Biochemist: The target is a TPM domain-containing protein from the Bacteroidota/Chlorobiota group, possibly just one domain of it: MKYLSALPLIIILVFSSNSYSQNLFPNTFEDCNTERFALEMDTTTAKIADSKLISIITTGLDQENLENVNGIMALQVIVELDGSSCLLSYDNRLNIEGFGSKLKTEIDKNLKWLEQSKKVAAIVSIRIQDGLIEFKRLGMGGDKGIHELQN

The starting design is a 75-residue minibinder: SELEALIERLRRYILFWLEEGIPFSEGEKFPEYEGGDDEEEWRAFLREYLAIMDRHAERVEAEHGPGIVRPYLDA

Computed backbone of the complex, before any changes:
């Protein structure tokens, strides 16, 4: 008697992250709700005290201190109507790495903006040089294109 | 893909601005974006946005020197 063993064909359909993306930056996260958000154009919609923004972001860098940290980092943060944050993407041009998971957690759990009437992506850049921190809010619009917004 | 190239080109313009601080002033009004999860909507926005940025980049180089923007775009 010849046996015919049909091995079960296990078709594992691995869906990579959906290819649809509104990310601006190369380090991405897939857990944000990207439906119907605006890019901030000429004015900030999302409001927060400078000290809170800086504190949350620097805690997310997972460093004892920033004295030897240099460079630029840019963040794309989805800001919901209730002021909650979801880090959608970031571009790390700092001289440190490996903090992305902590940065994501700190932003999503602790970065709370004022409640707003419009869901937006806030674009925040941080420059660190010789222990000094400068952050900027970026606008995408008007007749200027990419430019600094005033808080 | 086209979408990946469009996003990368926009990122390079943002990097230029972050590093150089030279504004793109005067000219066309940039499109606004408030979209859903529609890839074609995002792609159309990027195409229009980048067409305007490309024209302004030529002006920036005319005013501040040839080759000040180009290295960001070609890398």
């Amino acid at each position: 008697m010849k046996y015919l063993s049909a091995l079960p064909l296990i078709i594992i359909l691995v869906f990579s992250s959906n290819s649809y993306s509104q990310n601006l930056f190369p380090n991405t996260f897939e857990d944000c709700n990207t439906e119907r958000f605006a890019l901030e154009m000429d004015t900030t919609t999302a409001k927060i005290a400078d000290s809170k923004l800086i504190s949350i972001i620097t805690t997310g860098l997972d460093q004892e201190n920033l004295e030897n940290v240099n460079g630029i980092m840019a963040l794309q943060v989805i800001v919901e109507l209730d002021g909650s944050s979801c880090l959608l993407s970031y571009d790390n041009r700092l001289n440190i790495e490996g903090f992305g998971s902590k940065l994501k957690t700190e932003i999503d759990k602790n970065l709370k903006w004022l409640e707003q009437s419009k869901k937006v992506a806030a674009i925040v850049s941080i420059r660190i040089q010789d222990g000094l921190i400068e952050f900027k809010r970026l606008g995408m619009g008007g007749d200027k294109g990419i430019h600094e917004l005033q808080n | 893909s086209e979408l990946e190239a469009l996003i990368e080109r926009l990122r390079r313009y943002i990097l230029f601005w972050l590093e150089e601080g030279i504004p793109f002033s005067e000219g066309e009004k940039f499109p606004e974006y408030e979209g859903g999860d529609d890839e074609e909507e995002w792609r159309a926005f990027l195409r229009e946005y980048l067409a305007i940025m490309d024209r302004h980049a030529e002006r920036v180089e005319a005013e501040h020197g040839p080759g000040i923007v180009r290295p960001y775009l070609d890398a």

Where do they meet?

Structural biologist: Two binder helices and the loop between them lie across target strands and loops. The structures and binding effects I describe all come from computation, not experiment. Each step mutates the template, meaning the best design so far.

Biochemist: What does F45K do in the second helix?

Structural biologist: F45 rests against target L39. With lysine, predicted binding is about the same. K45 finds no lasting partner, so the ring seems replaceable here, but the template stays.

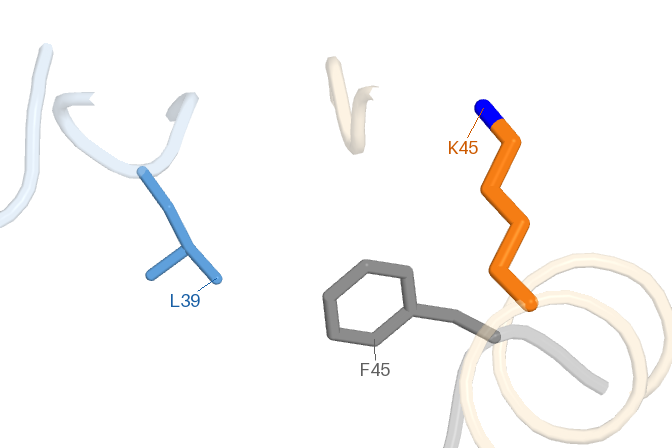
F45K beside target L39, with the old side chain gray, the new one orange and target residues blue. Each close-up shows one of several predicted models, with close polar atoms joined by dashes; some don't hold up in repeat predictions, and the text doesn't count them.

Biochemist: And D38W, in the loop?

Structural biologist: D38 only grazes target Y20. The mutant is expected to be a far weaker binder. It cannot be placed reliably on the target; perhaps the loop cannot accommodate so bulky a ring.

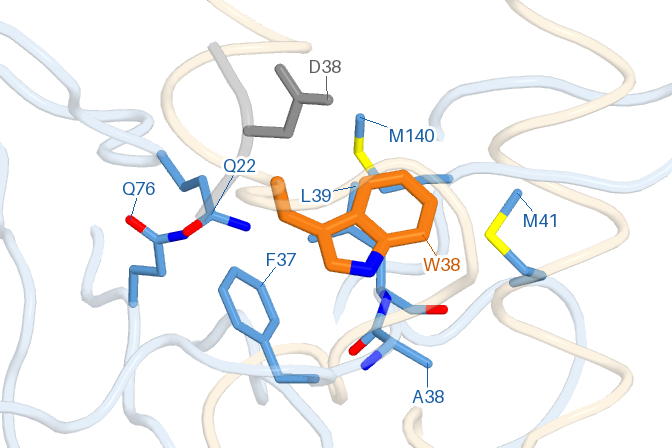
D38W laid onto the template's pose, near target residues including F37, A38 and L39.

Biochemist: What about E34M, in the same loop?

Structural biologist: E34 lies against target A38. Predicted binding is much weaker with methionine. No trustworthy pose emerges, so a need for negative charge here is only an inference.

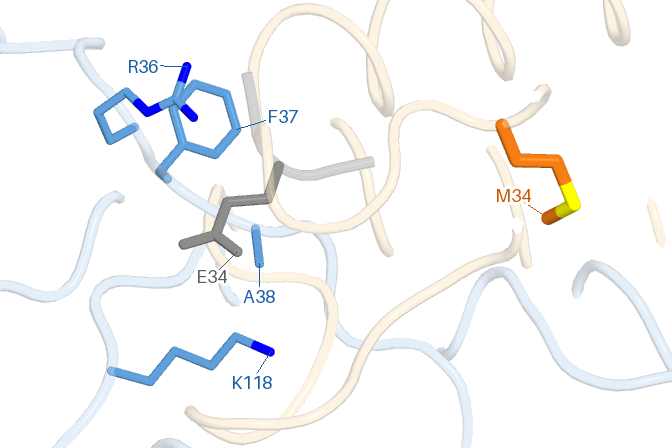
E34M laid onto the template's pose, with target R36, F37, A38 and K118.

Biochemist: How does E39T fare?

Structural biologist: E39, in the second helix, contacts target Y20. Expected binding hardly moves. Threonine just brushes target N18, suggesting that the original contact is dispensable.

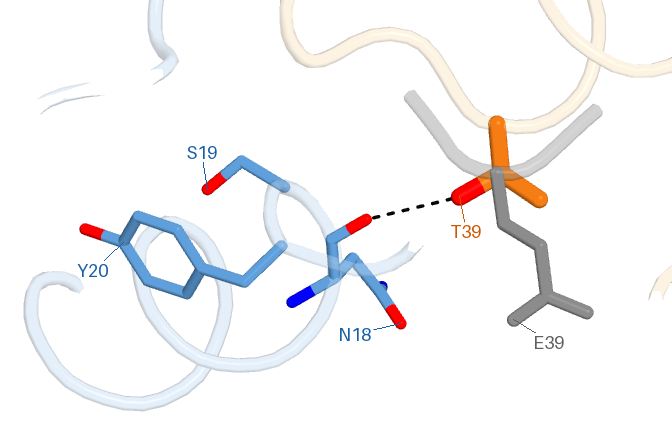
E39T with target N18, S19 and Y20.

Biochemist: And L10V, in the first helix?

Structural biologist: L10 sits against target M140. The valine version is expected to bind about equally well. It scarcely reaches target L24 and M140, so close packing here seems optional.

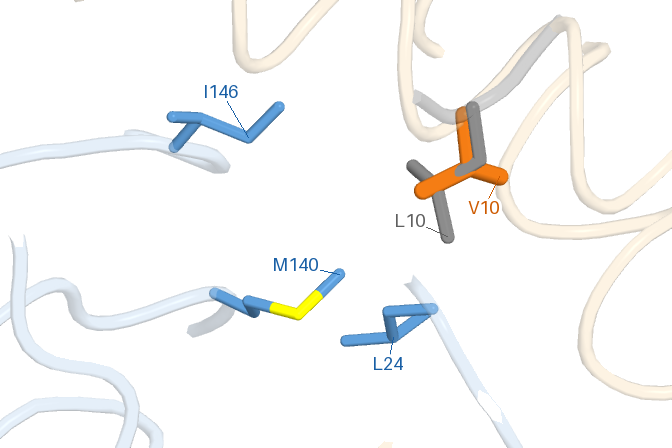
L10V with target L24, M140 and I146.

Biochemist: What happens with G35A?

Structural biologist: This loop glycine makes backbone hydrogen bonds with target R36 and F37. The mutant is expected to be a stronger binder and becomes the template. Alanine keeps those bonds and adds packing against both residues. Its methyl group may also restrain the loop, and the gain comes despite binder R11 losing its salt bridge to target D91.

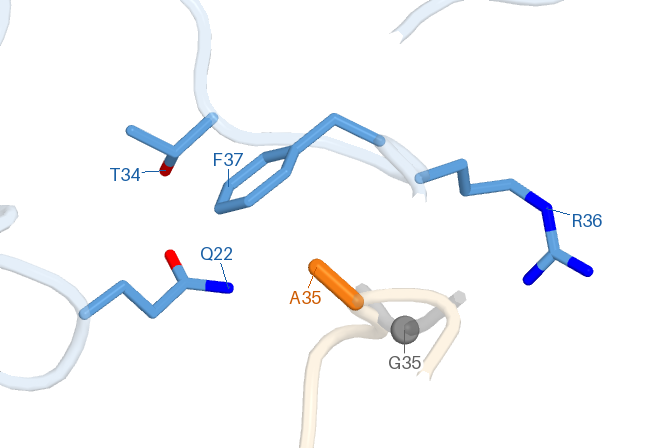
G35A with target Q22, T34, R36 and F37.

Biochemist: With A35 in place, what does Y13K do?

Structural biologist: Y13, on the first helix, lightly touches target I146. Lysine is expected to make a weaker binder. It touches I146 just as lightly, so direct contact explains little, though binder R11 and L15 shift their packing.

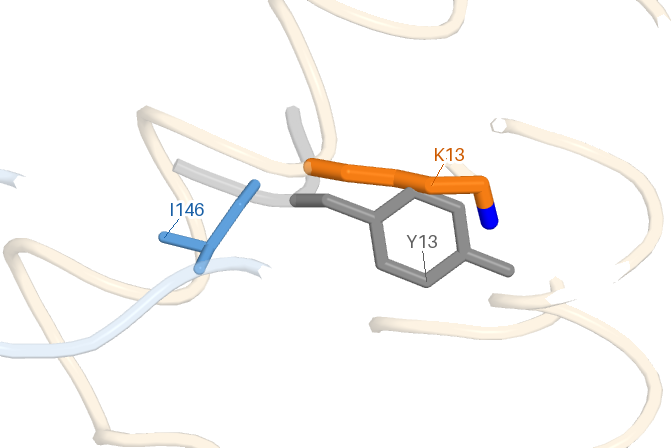
Y13K beside target I146.

Biochemist: And W42R, in the second helix?

Structural biologist: W42 lies against target Q22 and L24 and hydrogen-bonds to the S21 backbone. The prediction is a weaker binder. Arginine retains only the Q22 contact, probably because it cannot reproduce the indole's broad surface and fixed hydrogen-bond geometry.

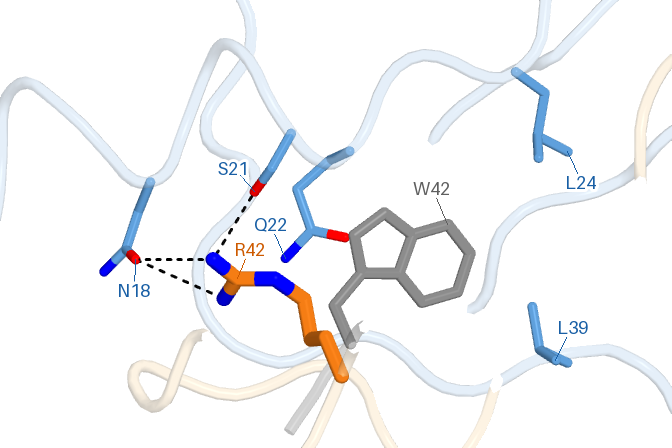
W42R among target residues including S21, Q22 and L24.

Biochemist: Back at position 45, what about F45A?

Structural biologist: This removes the ring resting on target L39, and the result is expected to be a weaker binder. Alanine makes no stable contact, and binder Y33 loses its backbone hydrogen bond to L39. Since lysine is tolerated, albeit on the earlier template, a long side chain may help support the loop.

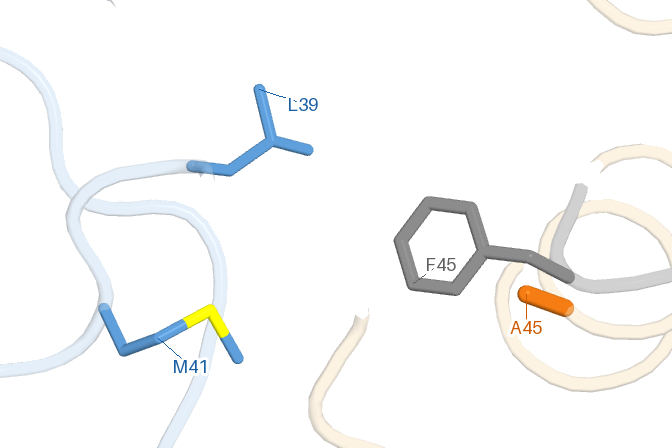
F45A with target L39 and M41.

Biochemist: How about L10N?

Structural biologist: The leucine against target M140 gives way to a polar residue. Modelled binding stays level. Asparagine skims target L24, M140 and I146, while binder R11 regains its salt bridge and A35 loses a backbone bond, changes that may offset each other.

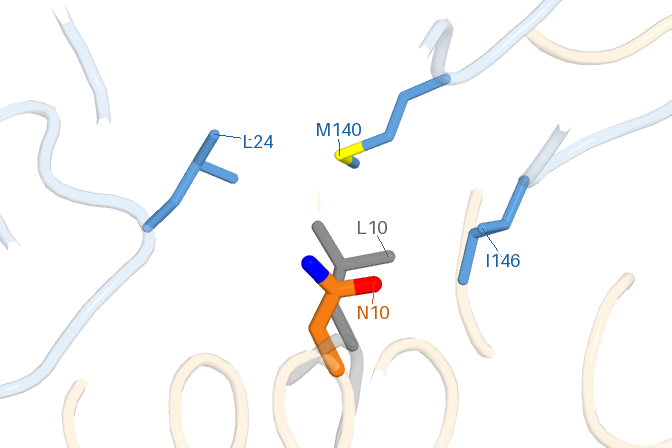
L10N with target L24, M140 and I146.

Biochemist: What does the loop mutation E26S do?

Structural biologist: E26 has only glancing contact with target D143 and K144. The mutant is expected to be neither stronger nor weaker. Serine forms a backbone hydrogen bond with D143, apparently for little net benefit.

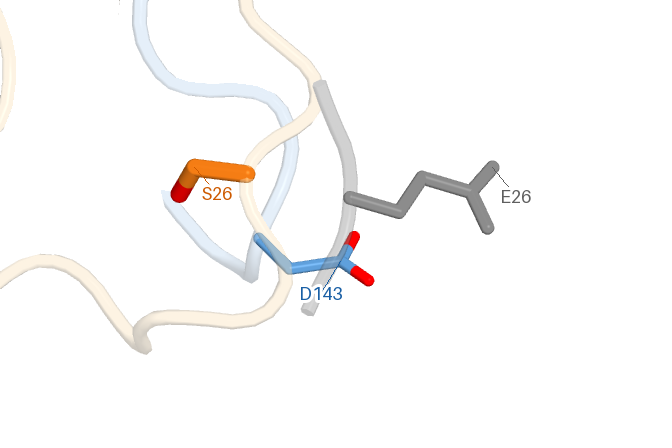
E26S beside target D143, with the old binder laid onto the new pose.

Biochemist: And L15W, on the first helix?

Structural biologist: L15 leans on target R93. This step is expected to give a stronger binder, so W15 joins A35 in the template. Tryptophan contacts target I72, D91 and R93 and hydrogen-bonds to D91. The indole probably suits this mixed patch by offering both a wide nonpolar face and a hydrogen-bond donor.

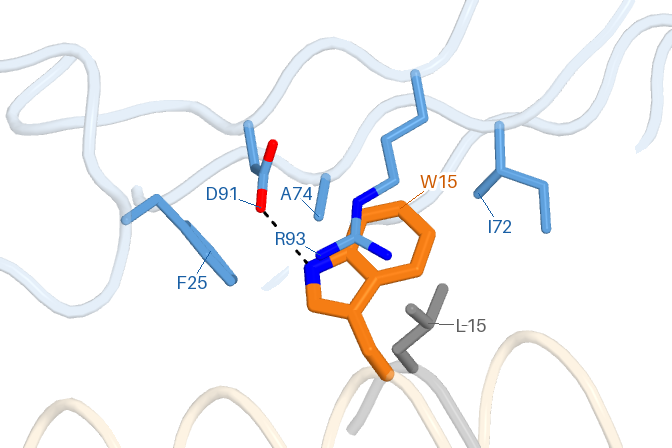
L15W with target F25, I72, A74, D91 and R93.

Biochemist: What about reversing a loop charge with K29E?

Structural biologist: K29 brushes target G142 and D143. Predicted affinity is essentially unchanged. Glutamate settles against G142, but the sign of this charge seems to matter little.

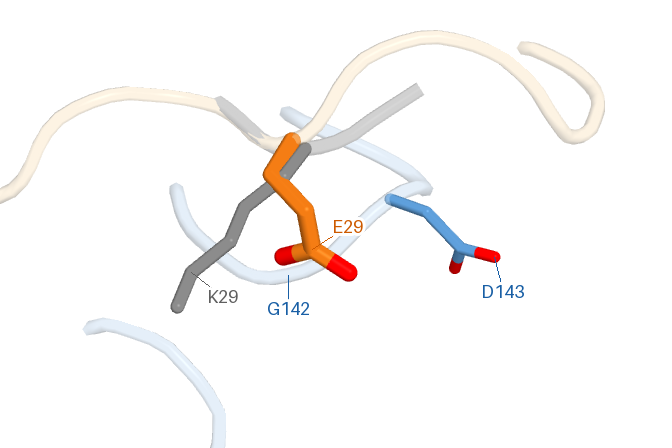
K29E with target G142 and D143.

Biochemist: And D38E?

Structural biologist: D38 still grazes target Y20. An equally strong binder is expected, more or less. Glutamate holds no steady contact, which suggests that tryptophan's trouble here is bulk or lost charge rather than a lost partner.

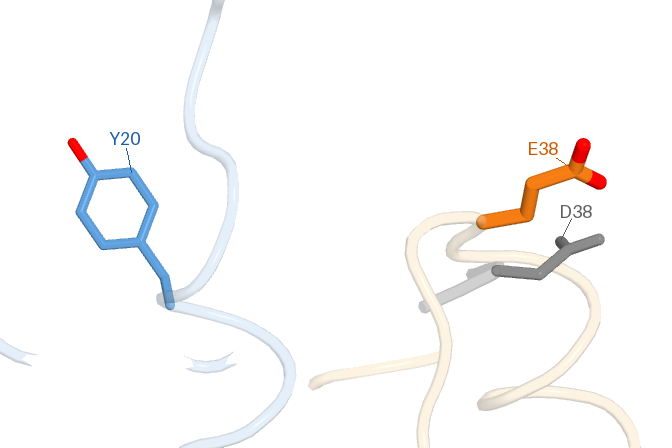
D38E beside target Y20.

Biochemist: What happens with L10P?

Structural biologist: Again the leucine touching target M140 is replaced. This mutant is expected to be a much weaker binder. Proline has no persistent target contact, and binder W42 loses target L24. Since valine and asparagine are tolerated, the likely cause is helix distortion, as proline lacks the backbone NH that helices use.

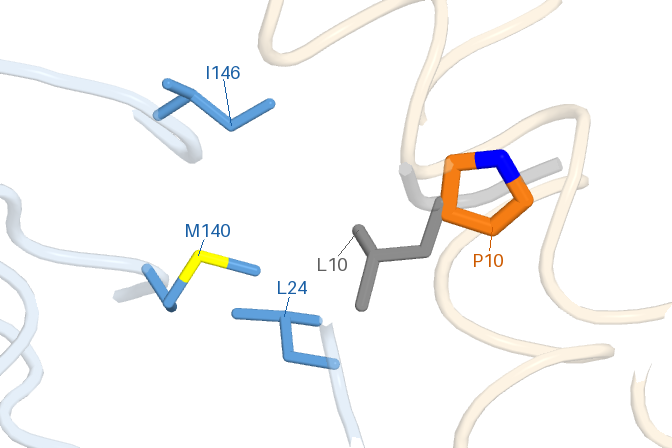
L10P with target L24, M140 and I146.

Biochemist: How does G27D fare?

Structural biologist: This loop glycine only just reaches target D143. Computed binding remains similar. Aspartate finds no regular partner, so the position is probably peripheral.

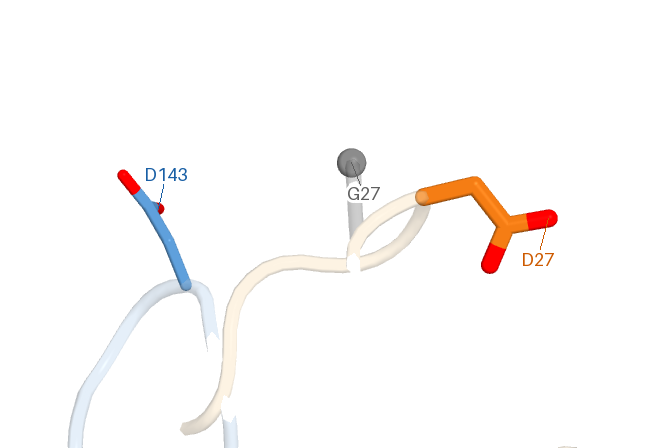
G27D beside target D143.

Biochemist: And D37L?

Structural biologist: In the loop, D37 lies against target R36 and forms a salt bridge with it. Leucine is expected to leave binding about where it is. Its backbone hydrogen-bonds to target Y20, while binder Y33 and W42 lose some contacts. The loop may be rearranging to compensate.

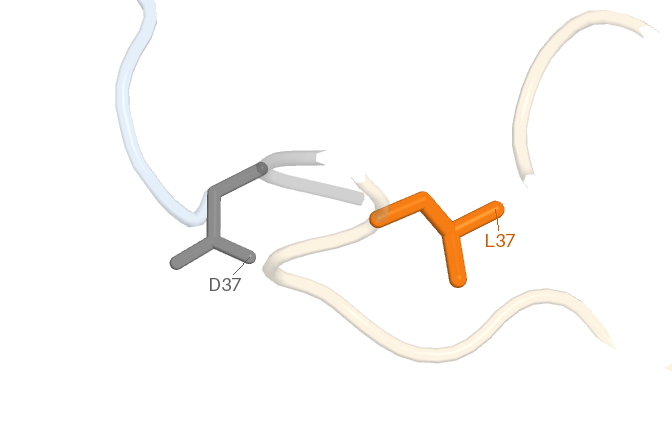
D37L, with the old binder laid onto the new pose and no target residue near enough to draw.

Biochemist: Which design comes out best overall?

Structural biologist: The template carrying G35A and L15W has a confidently predicted interface and is expected to be a stronger binder than the start: SELEALIERLRRYIWFWLEEGIPFSEGEKFPEYEAGDDEEEWRAFLREYLAIMDRHAERVEAEHGPGIVRPYLDA

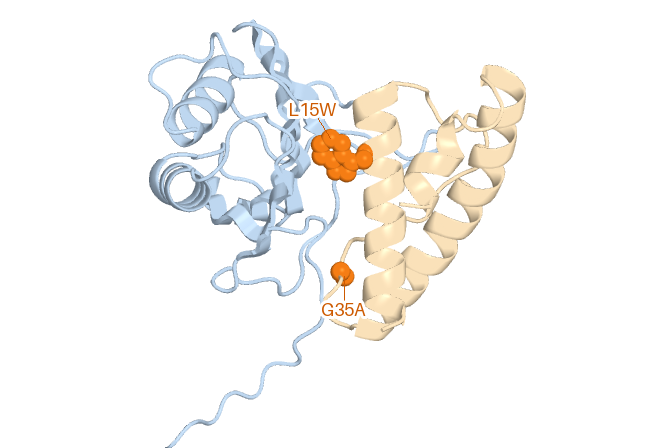
The final complex, with the target pale blue, the binder pale orange and the G35A and L15W side chains as orange spheres.

Biochemist: So what does this target want from a binder?

Structural biologist: The predictions favor tryptophans that both pack and hydrogen-bond: binder W15 by target I72, D91 and R93, and binder W42 by target S21, Q22 and L24. Binder I14, W17, F30, Y33 and Y49 also carry the modelled interface, though no step tests them.

In the binder's loop, the predictions favor alanine over glycine at 35, although its contacts do not persist in the final model. They also favor glutamate at 34, which in that model forms a salt bridge with target K118, and either acidic residue at 38. On the helices, they prefer tyrosine to lysine at 13 and a long side chain at 45.

Binder positions 26, 27, 29, 37 and 39 accept the mutations tried, and 10 accepts valine or asparagine. The predictions argue most strongly against proline at 10, methionine at 34 and tryptophan at 38.